Changes to a minibinder against a Sphingomonas DUF306 protein

The target was a DUF306 domain-containing protein from an unclassified Sphingomonas.

Target sequence: MPSSRHLLAFAALLAGDPALAAVPSGSLAKRAWILSEIDGRAVGTRPDEATHVIFGADHRVGGGTGCNSFAGDAIRWSSDRTGTRGRFRFNPTVGMPWTLVQCRPSPAERDGASFWQRMRRPASWRASATQLTSTFADGRIARLTPAPRP

Starting binder sequence: SENKEKSKKASKELEKLIKKQFKKTGGKAIKDPKEIKKFAEEGIKILEKYDIKFTDEDQDAYNQLKEIAKNPGSPISQLAIFIAFERAKLDGAD

Predicted complex (target, then binder):
Amino acid sequence: MPSSRHLLAFAALLAGDPALAAVPSGSLAKRAWILSEIDGRAVGTRPDEATHVIFGADHRVGGGTGCNSFAGDAIRWSSDRTGTRGRFRFNPTVGMPWTLVQCRPSPAERDGASFWQRMRRPASWRASATQLTSTFADGRIARLTPAPRP
Amino acid sequence: SENKEKSKKASKELEKLIKKQFKKTGGKAIKDPKEIKKFAEEGIKILEKYDIKFTDEDQDAYNQLKEIAKNPGSPISQLAIFIAFERAKLDGAD
């Protein structure tokens, strides 16, 4: 059923609430998160190469690498009682139905591909107003920041 | 109410604009600054057409579209369009 908030959802990802404390699940879902660091290395963030994570209000996870993206129900998120920590779950039966654009090789593209490959195993997340950390199954981490607003 | 009906009409037009743009780009966000500006201006016109009383979120979205139209080549404007299209895929691709 179409939402009365199609444009609002479109723009609300950019608006975000300026929270100083823990990010509630609803605020998390209205934000896009941009990969800024993986394995202790900074990730370049050209607009056309930005790896992004989107928390759907229906607990689906969307995202891509700037070159290609996926849609579907491959990854879901959950939250603990505080709303600041939770888990990612990959559904291997669904898989990640990626677009098939021929990508220009770049460090940012490789880092994004690495991020999403690791998300195919159980991972956890922790969020504040300014940072999201994904901890992968092997204990390595990625850091993401809210998308800047125009 | 009258405002709710106006908002509904604007939302449907914006959805059509986004869907049309998805067809043109094969689901990818617009990269060309001239096309970004045109898209943002079309969105602005739809919002202004219905004289809607904006919520704070509506006002913020409107202000962002204005800034994107003013600086369509800036890195922030380019990223905003990119993320908006990816969000639209998640929320409405079904």

All structures and all shifts in binding were predicted by computation, and none was confirmed by measurement.

Trial 1. The short version for Q64F was far worse predicted binding. On binder helix 3, Q64 had rested against target L14 and P150, and with phenylalanine no reliable bound arrangement emerged. Those neighbours are nonpolar, but a rigid ring may have fitted poorly where flexible glutamine had lain.

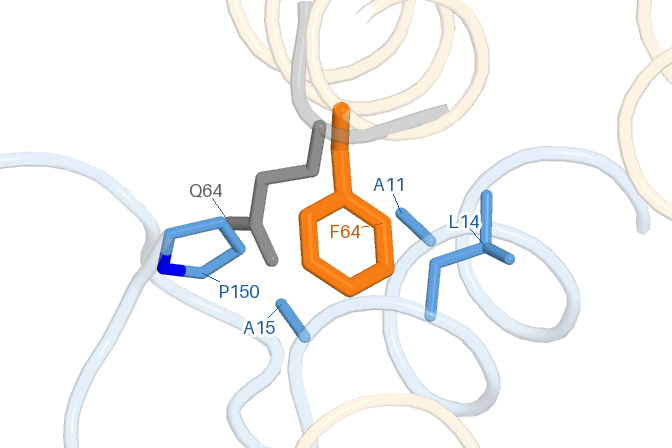
Q64F beside target L14 and P150, with the old side chain gray, the new one orange and target residues blue. These views use one predicted model apiece and draw its polar contacts as dashes; the description keeps to bonds found in a majority of the models.

Trial 2. The F82Y variant's predicted affinity stayed about level with the working design's. On binder helix 4, tyrosine kept phenylalanine's packing against target H52 and G66 and added hydrogen bonds to H52 and the G66 backbone. Those bonds may only have repaid the cost of stripping water from the hydroxyl. F82 stayed.

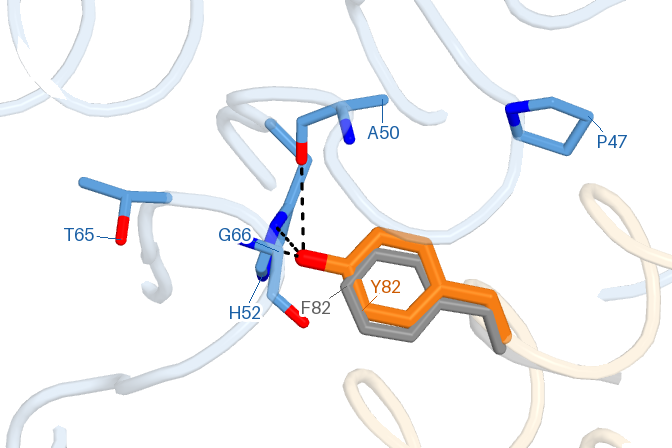
F82Y beside target H52 and G66.

Trial 3. Introducing A61Y gave much looser binding in the prediction. A61, on binder helix 3, had sat against target A11, whereas the variant could not be placed with confidence. Alanine lets surfaces approach closely, and there was probably too little room for tyrosine.

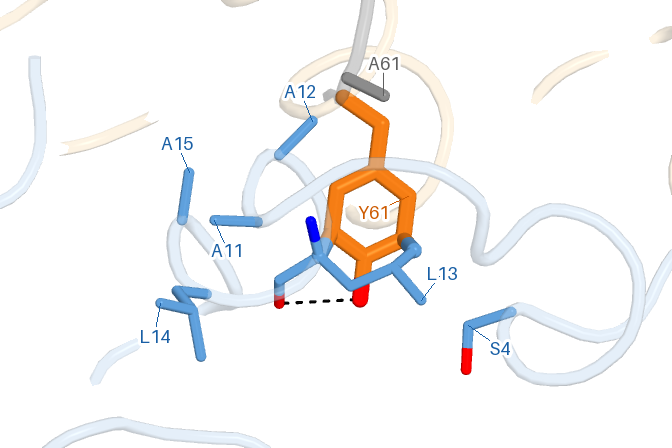
A61Y beside target A11, L14 and A15.

Trial 4. The K28W variant was expected to bind about as tightly as the working design. The binder's loop lysine had grazed target V101, while tryptophan lay against both T99 and V101. The binder shifted: its E86 traded packing on target H52 for S69, and its K89 lost a hydrogen bond to S69. Gains and losses perhaps cancelled, and the change was left out.

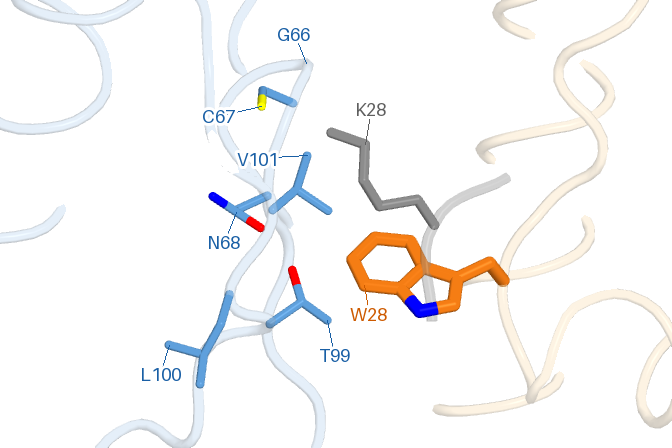
K28W beside target T99 and V101.

Trial 5. The computed verdict on K4E was improved binding. Neither residue at this position on binder helix 1 held a lasting target contact. The binder shifted, and its I83 left target H52. Reversing the charge may have helped at long range, but these contacts did not explain the gain. K4E entered the working design.

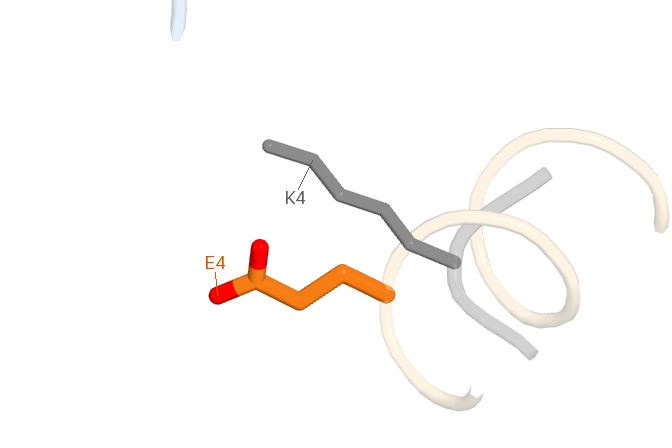
K4E, with no target residue near enough to be drawn.

Trial 6. With L47Q, the modelled interaction was undermined. On binder helix 2, glutamine settled against target L8, which leucine had only brushed. New contacts formed elsewhere with target H6 and L13, but binder D94 lost its salt bridge to target R60, along with its proximity to the like-charged target D58. Losing that bridge, or leucine's nonpolar character, may have outweighed the gains.

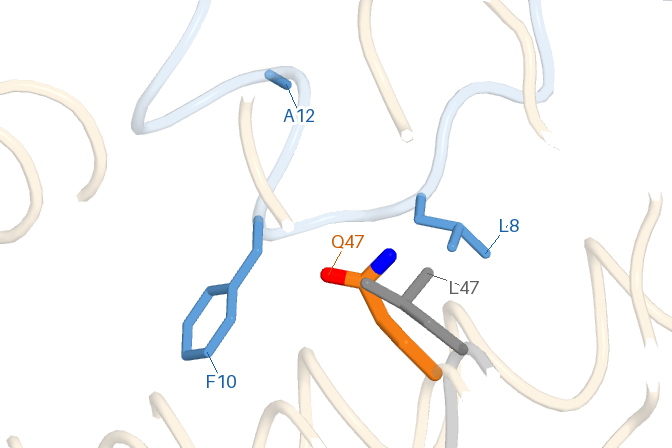
L47Q beside target L8 and F10.

Trial 7. For K89M, the prediction in short was better binding. On binder helix 4, lysine had skimmed target S69, and methionine merely skimmed target A71. Elsewhere, binder E86 gained a hydrogen bond to target H52, and binder P75 and I76 met target D48 and P47, respectively, although packing on target P148 and G66 was lost. The benefit was plausibly indirect, and K89M was carried forward.

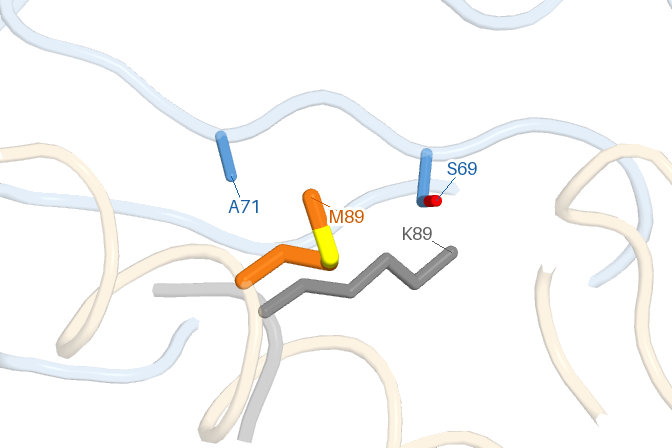
K89M beside target S69 and A71.

Trial 8. The Q78K variant's computed affinity remained close to the working design's. On binder helix 4, lysine lay against target D48 as glutamine had, but also brought its positive charge near target R46. Attraction and repulsion may have balanced, and extra packing elsewhere brought no clear benefit. The change was not adopted in this trial.

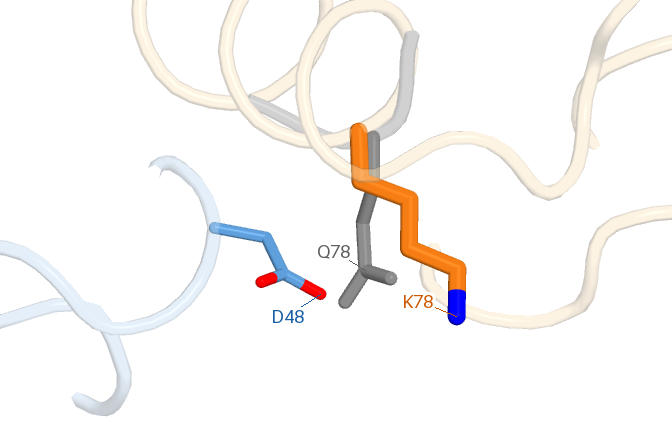
Q78K beside target D48.

Trial 9. When D58K was introduced, the prediction was looser binding. On binder helix 3, aspartate had lightly touched target H6 and L7. Lysine instead met target A15, the binder moved, and its L65 lost contact with target L14. The acidic side chain may have helped orient the helix against the target's N-terminal segment.

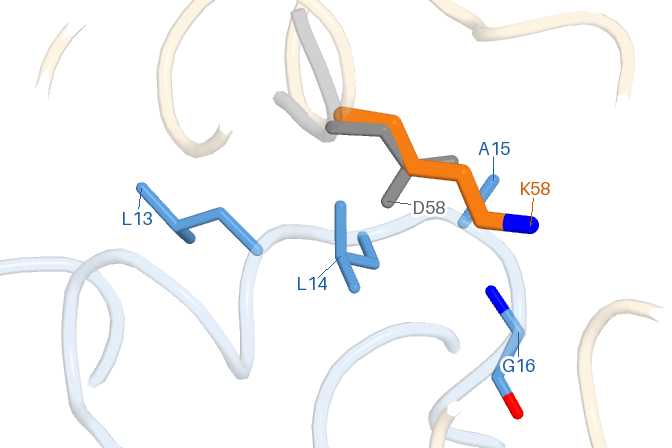
D58K near target L14 and A15, with the old binder laid onto the new pose.

Trial 10. One would have expected the A84S variant to bind about as tightly as the working design. On binder helix 4, alanine had contacted target L13 and L14. Serine kept only L13, and binder E86 lost its hydrogen bond to target S69. Serine's small size probably made it tolerable beside the leucines, but it was not retained.

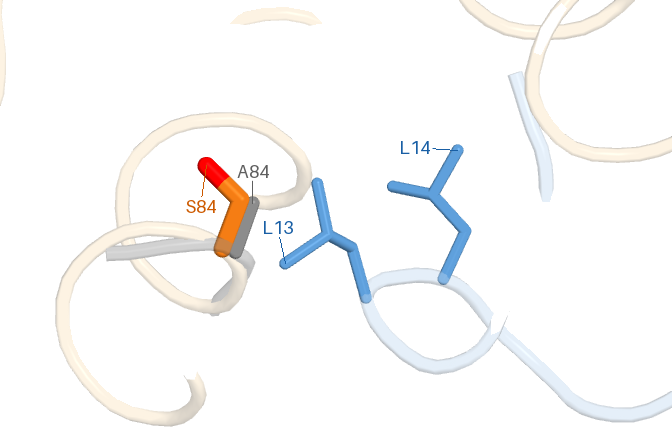
A84S beside target L13 and L14.

Trial 11. The verdict on I76L was reduced predicted binding. On binder helix 4, leucine kept isoleucine's contacts with target P47, P148 and P150 and added R149, so the contacts did not account for the loss. Isoleucine branches nearer the backbone, a shape that possibly suited these prolines better.

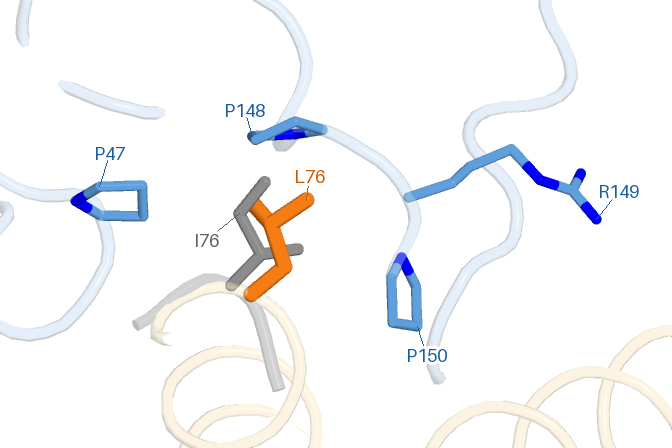
I76L among target P47, P148, R149 and P150.

Trial 12. With I18V, D58F and R87I together, the predicted interaction was severely undermined, leaving no dependable complex. Binder I18, on helix 1, had contacted target L13, and binder D58 had grazed target H6 and L7. Binder R87, on helix 4, had lain against target I54 and hydrogen-bonded to the target backbone at A29 and R31. Isoleucine's side chain cannot make those bonds, though no single change could be blamed.

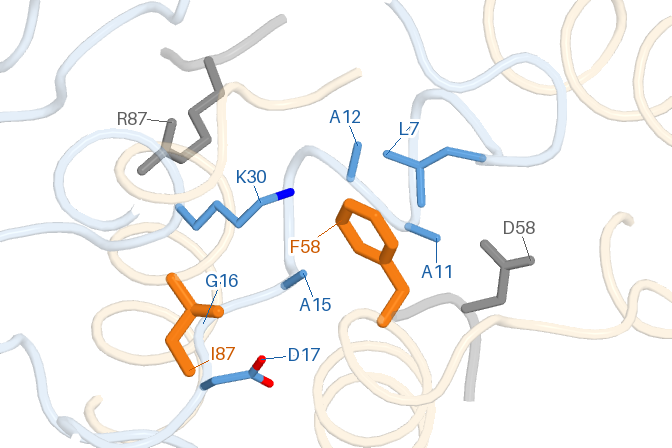
R87I and D58F with target L7, A15 and K30, the variant laid onto the earlier design's pose.

Trial 13. The short version for E67D, P75F and E86F was far worse computed binding, with no trustworthy placement. Binder E67, on helix 3, had touched target P150, and binder P75, on helix 4, had touched target P47 and D48. Binder E86 had hydrogen-bonded to target H52 and S69. Lost bonds, added bulk or shorter reach could each have contributed.

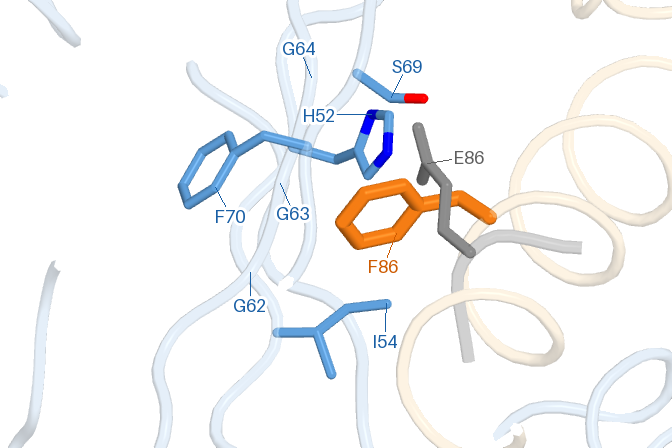
E86F beside target H52, G63 and S69.

Trial 14. The D60E variant's modelled affinity held roughly level with the working design's. Either acid on binder helix 3 formed a salt bridge with target R149, suggesting that the pairing tolerated extra length. Added contacts elsewhere with target H52 and F55 made no evident difference, and D60 stayed.

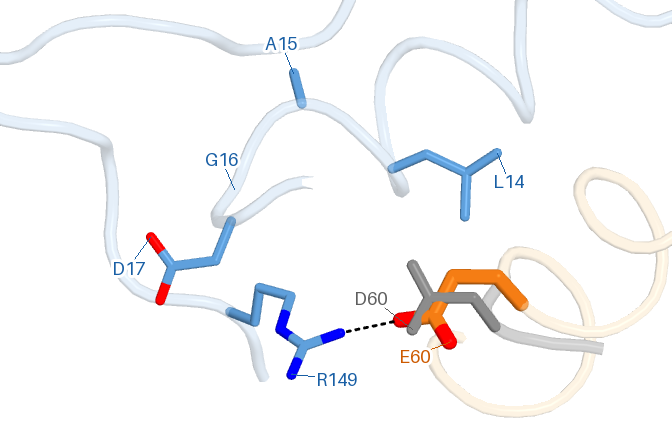
D60E beside target A15 and R149.

Trial 15. Introducing E4Q, I83K and D94N led to much looser predicted binding and no credible bound structure. In the working design, binder E4 by now formed a salt bridge with target R5, as did the binder's terminal D94 with target R60. Binder I83, on helix 4, sat against target A32. Neutralizing both acids and putting a charge in a nonpolar contact were plausible causes that this trial could not separate.

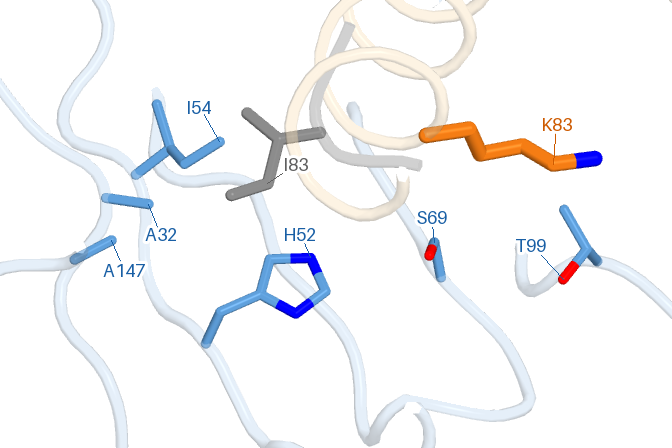
I83K beside target A32, H52 and I54.

Trial 16. The variant combining Q78K, F82K and A84I was expected to bind more tightly than the working design. On binder helix 4, K78 again lay against target D48 and near R46. Binder K82 replaced ring packing on target H52 and S69 with hydrogen bonds to the D48 and G66 backbone, whose carbonyls suit lysine's amine. Binder I84 kept target L14 but lost L13. Q78K alone had been neutral, which pointed to the other changes or the combination. All three were kept.

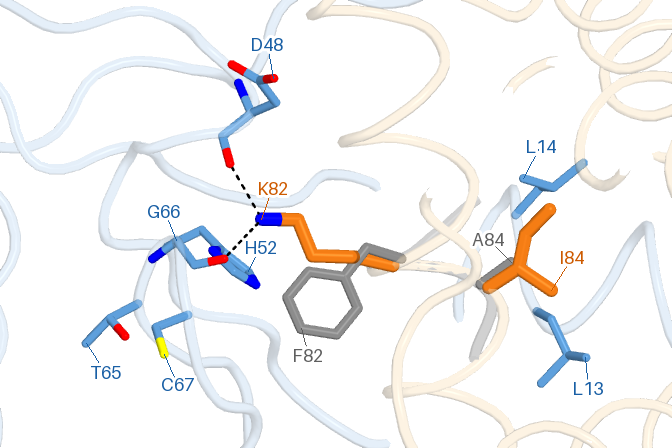
F82K and A84I with target L13, L14, D48 and G66.

Trial 17. The predicted verdict on E86P was reduced binding. Glutamate had hydrogen-bonded to target H52 and S69, whereas proline only rested against target I54, G63 and S69. Binder K82 also lost its bond to target G66. The missing bonds probably mattered, and proline may have distorted binder helix 4. E86 stayed.

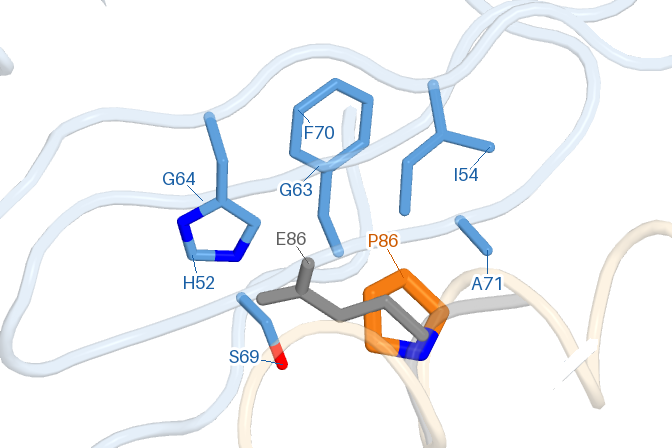
E86P beside target H52, I54, G63 and S69.

The best design overall came from trial 16 and carried K4E, Q78K, F82K, A84I and K89M. It was predicted to bind far better than the starting design, through a confidently modelled interface.

Final binder sequence: SENEEKSKKASKELEKLIKKQFKKTGGKAIKDPKEIKKFAEEGIKILEKYDIKFTDEDQDAYNQLKEIAKNPGSPISKLAIKIIFERAMLDGAD

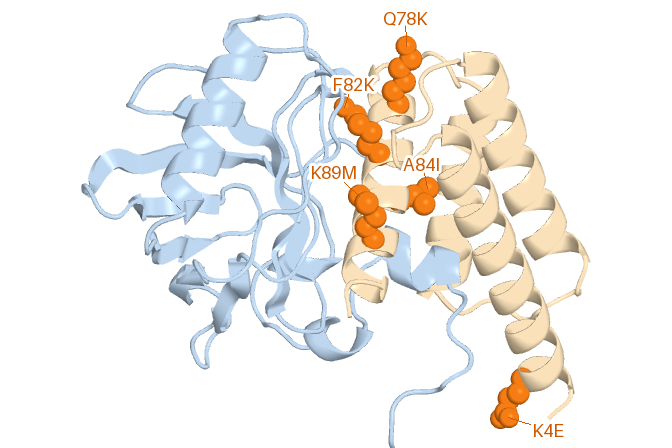
The final complex, with the target pale blue, the binder pale orange and side chains that differ from the start as orange spheres.

The predictions favored an interface carried by binder helices 3 and 4. On helix 3, they preferred small A61 against target A11 and L14, and flexible Q64 against target L14 and P150. Either acid at binder position 60 could pair with target R149.

On helix 4, they favored isoleucine at 76 among the target's prolines and glutamate at 86 for hydrogen bonds to target H52 and S69. Nonpolar I83 against target A32, R87 bonding to the target backbone, and the pairing of K82 with I84 also appeared to suit the binder, though that evidence came from combined changes. At the binder's edges, glutamate at 4 and methionine at 89 were each preferred to lysine, and an acid at 94 facing target R60 seemed worth keeping.

The predictions argued against aromatic bulk at binder positions 61 and 64, glutamine at 47, lysine at 58, leucine at 76 and proline at 86. They also gave little reason to add contacts for their own sake, since variants with new ones often fared no better.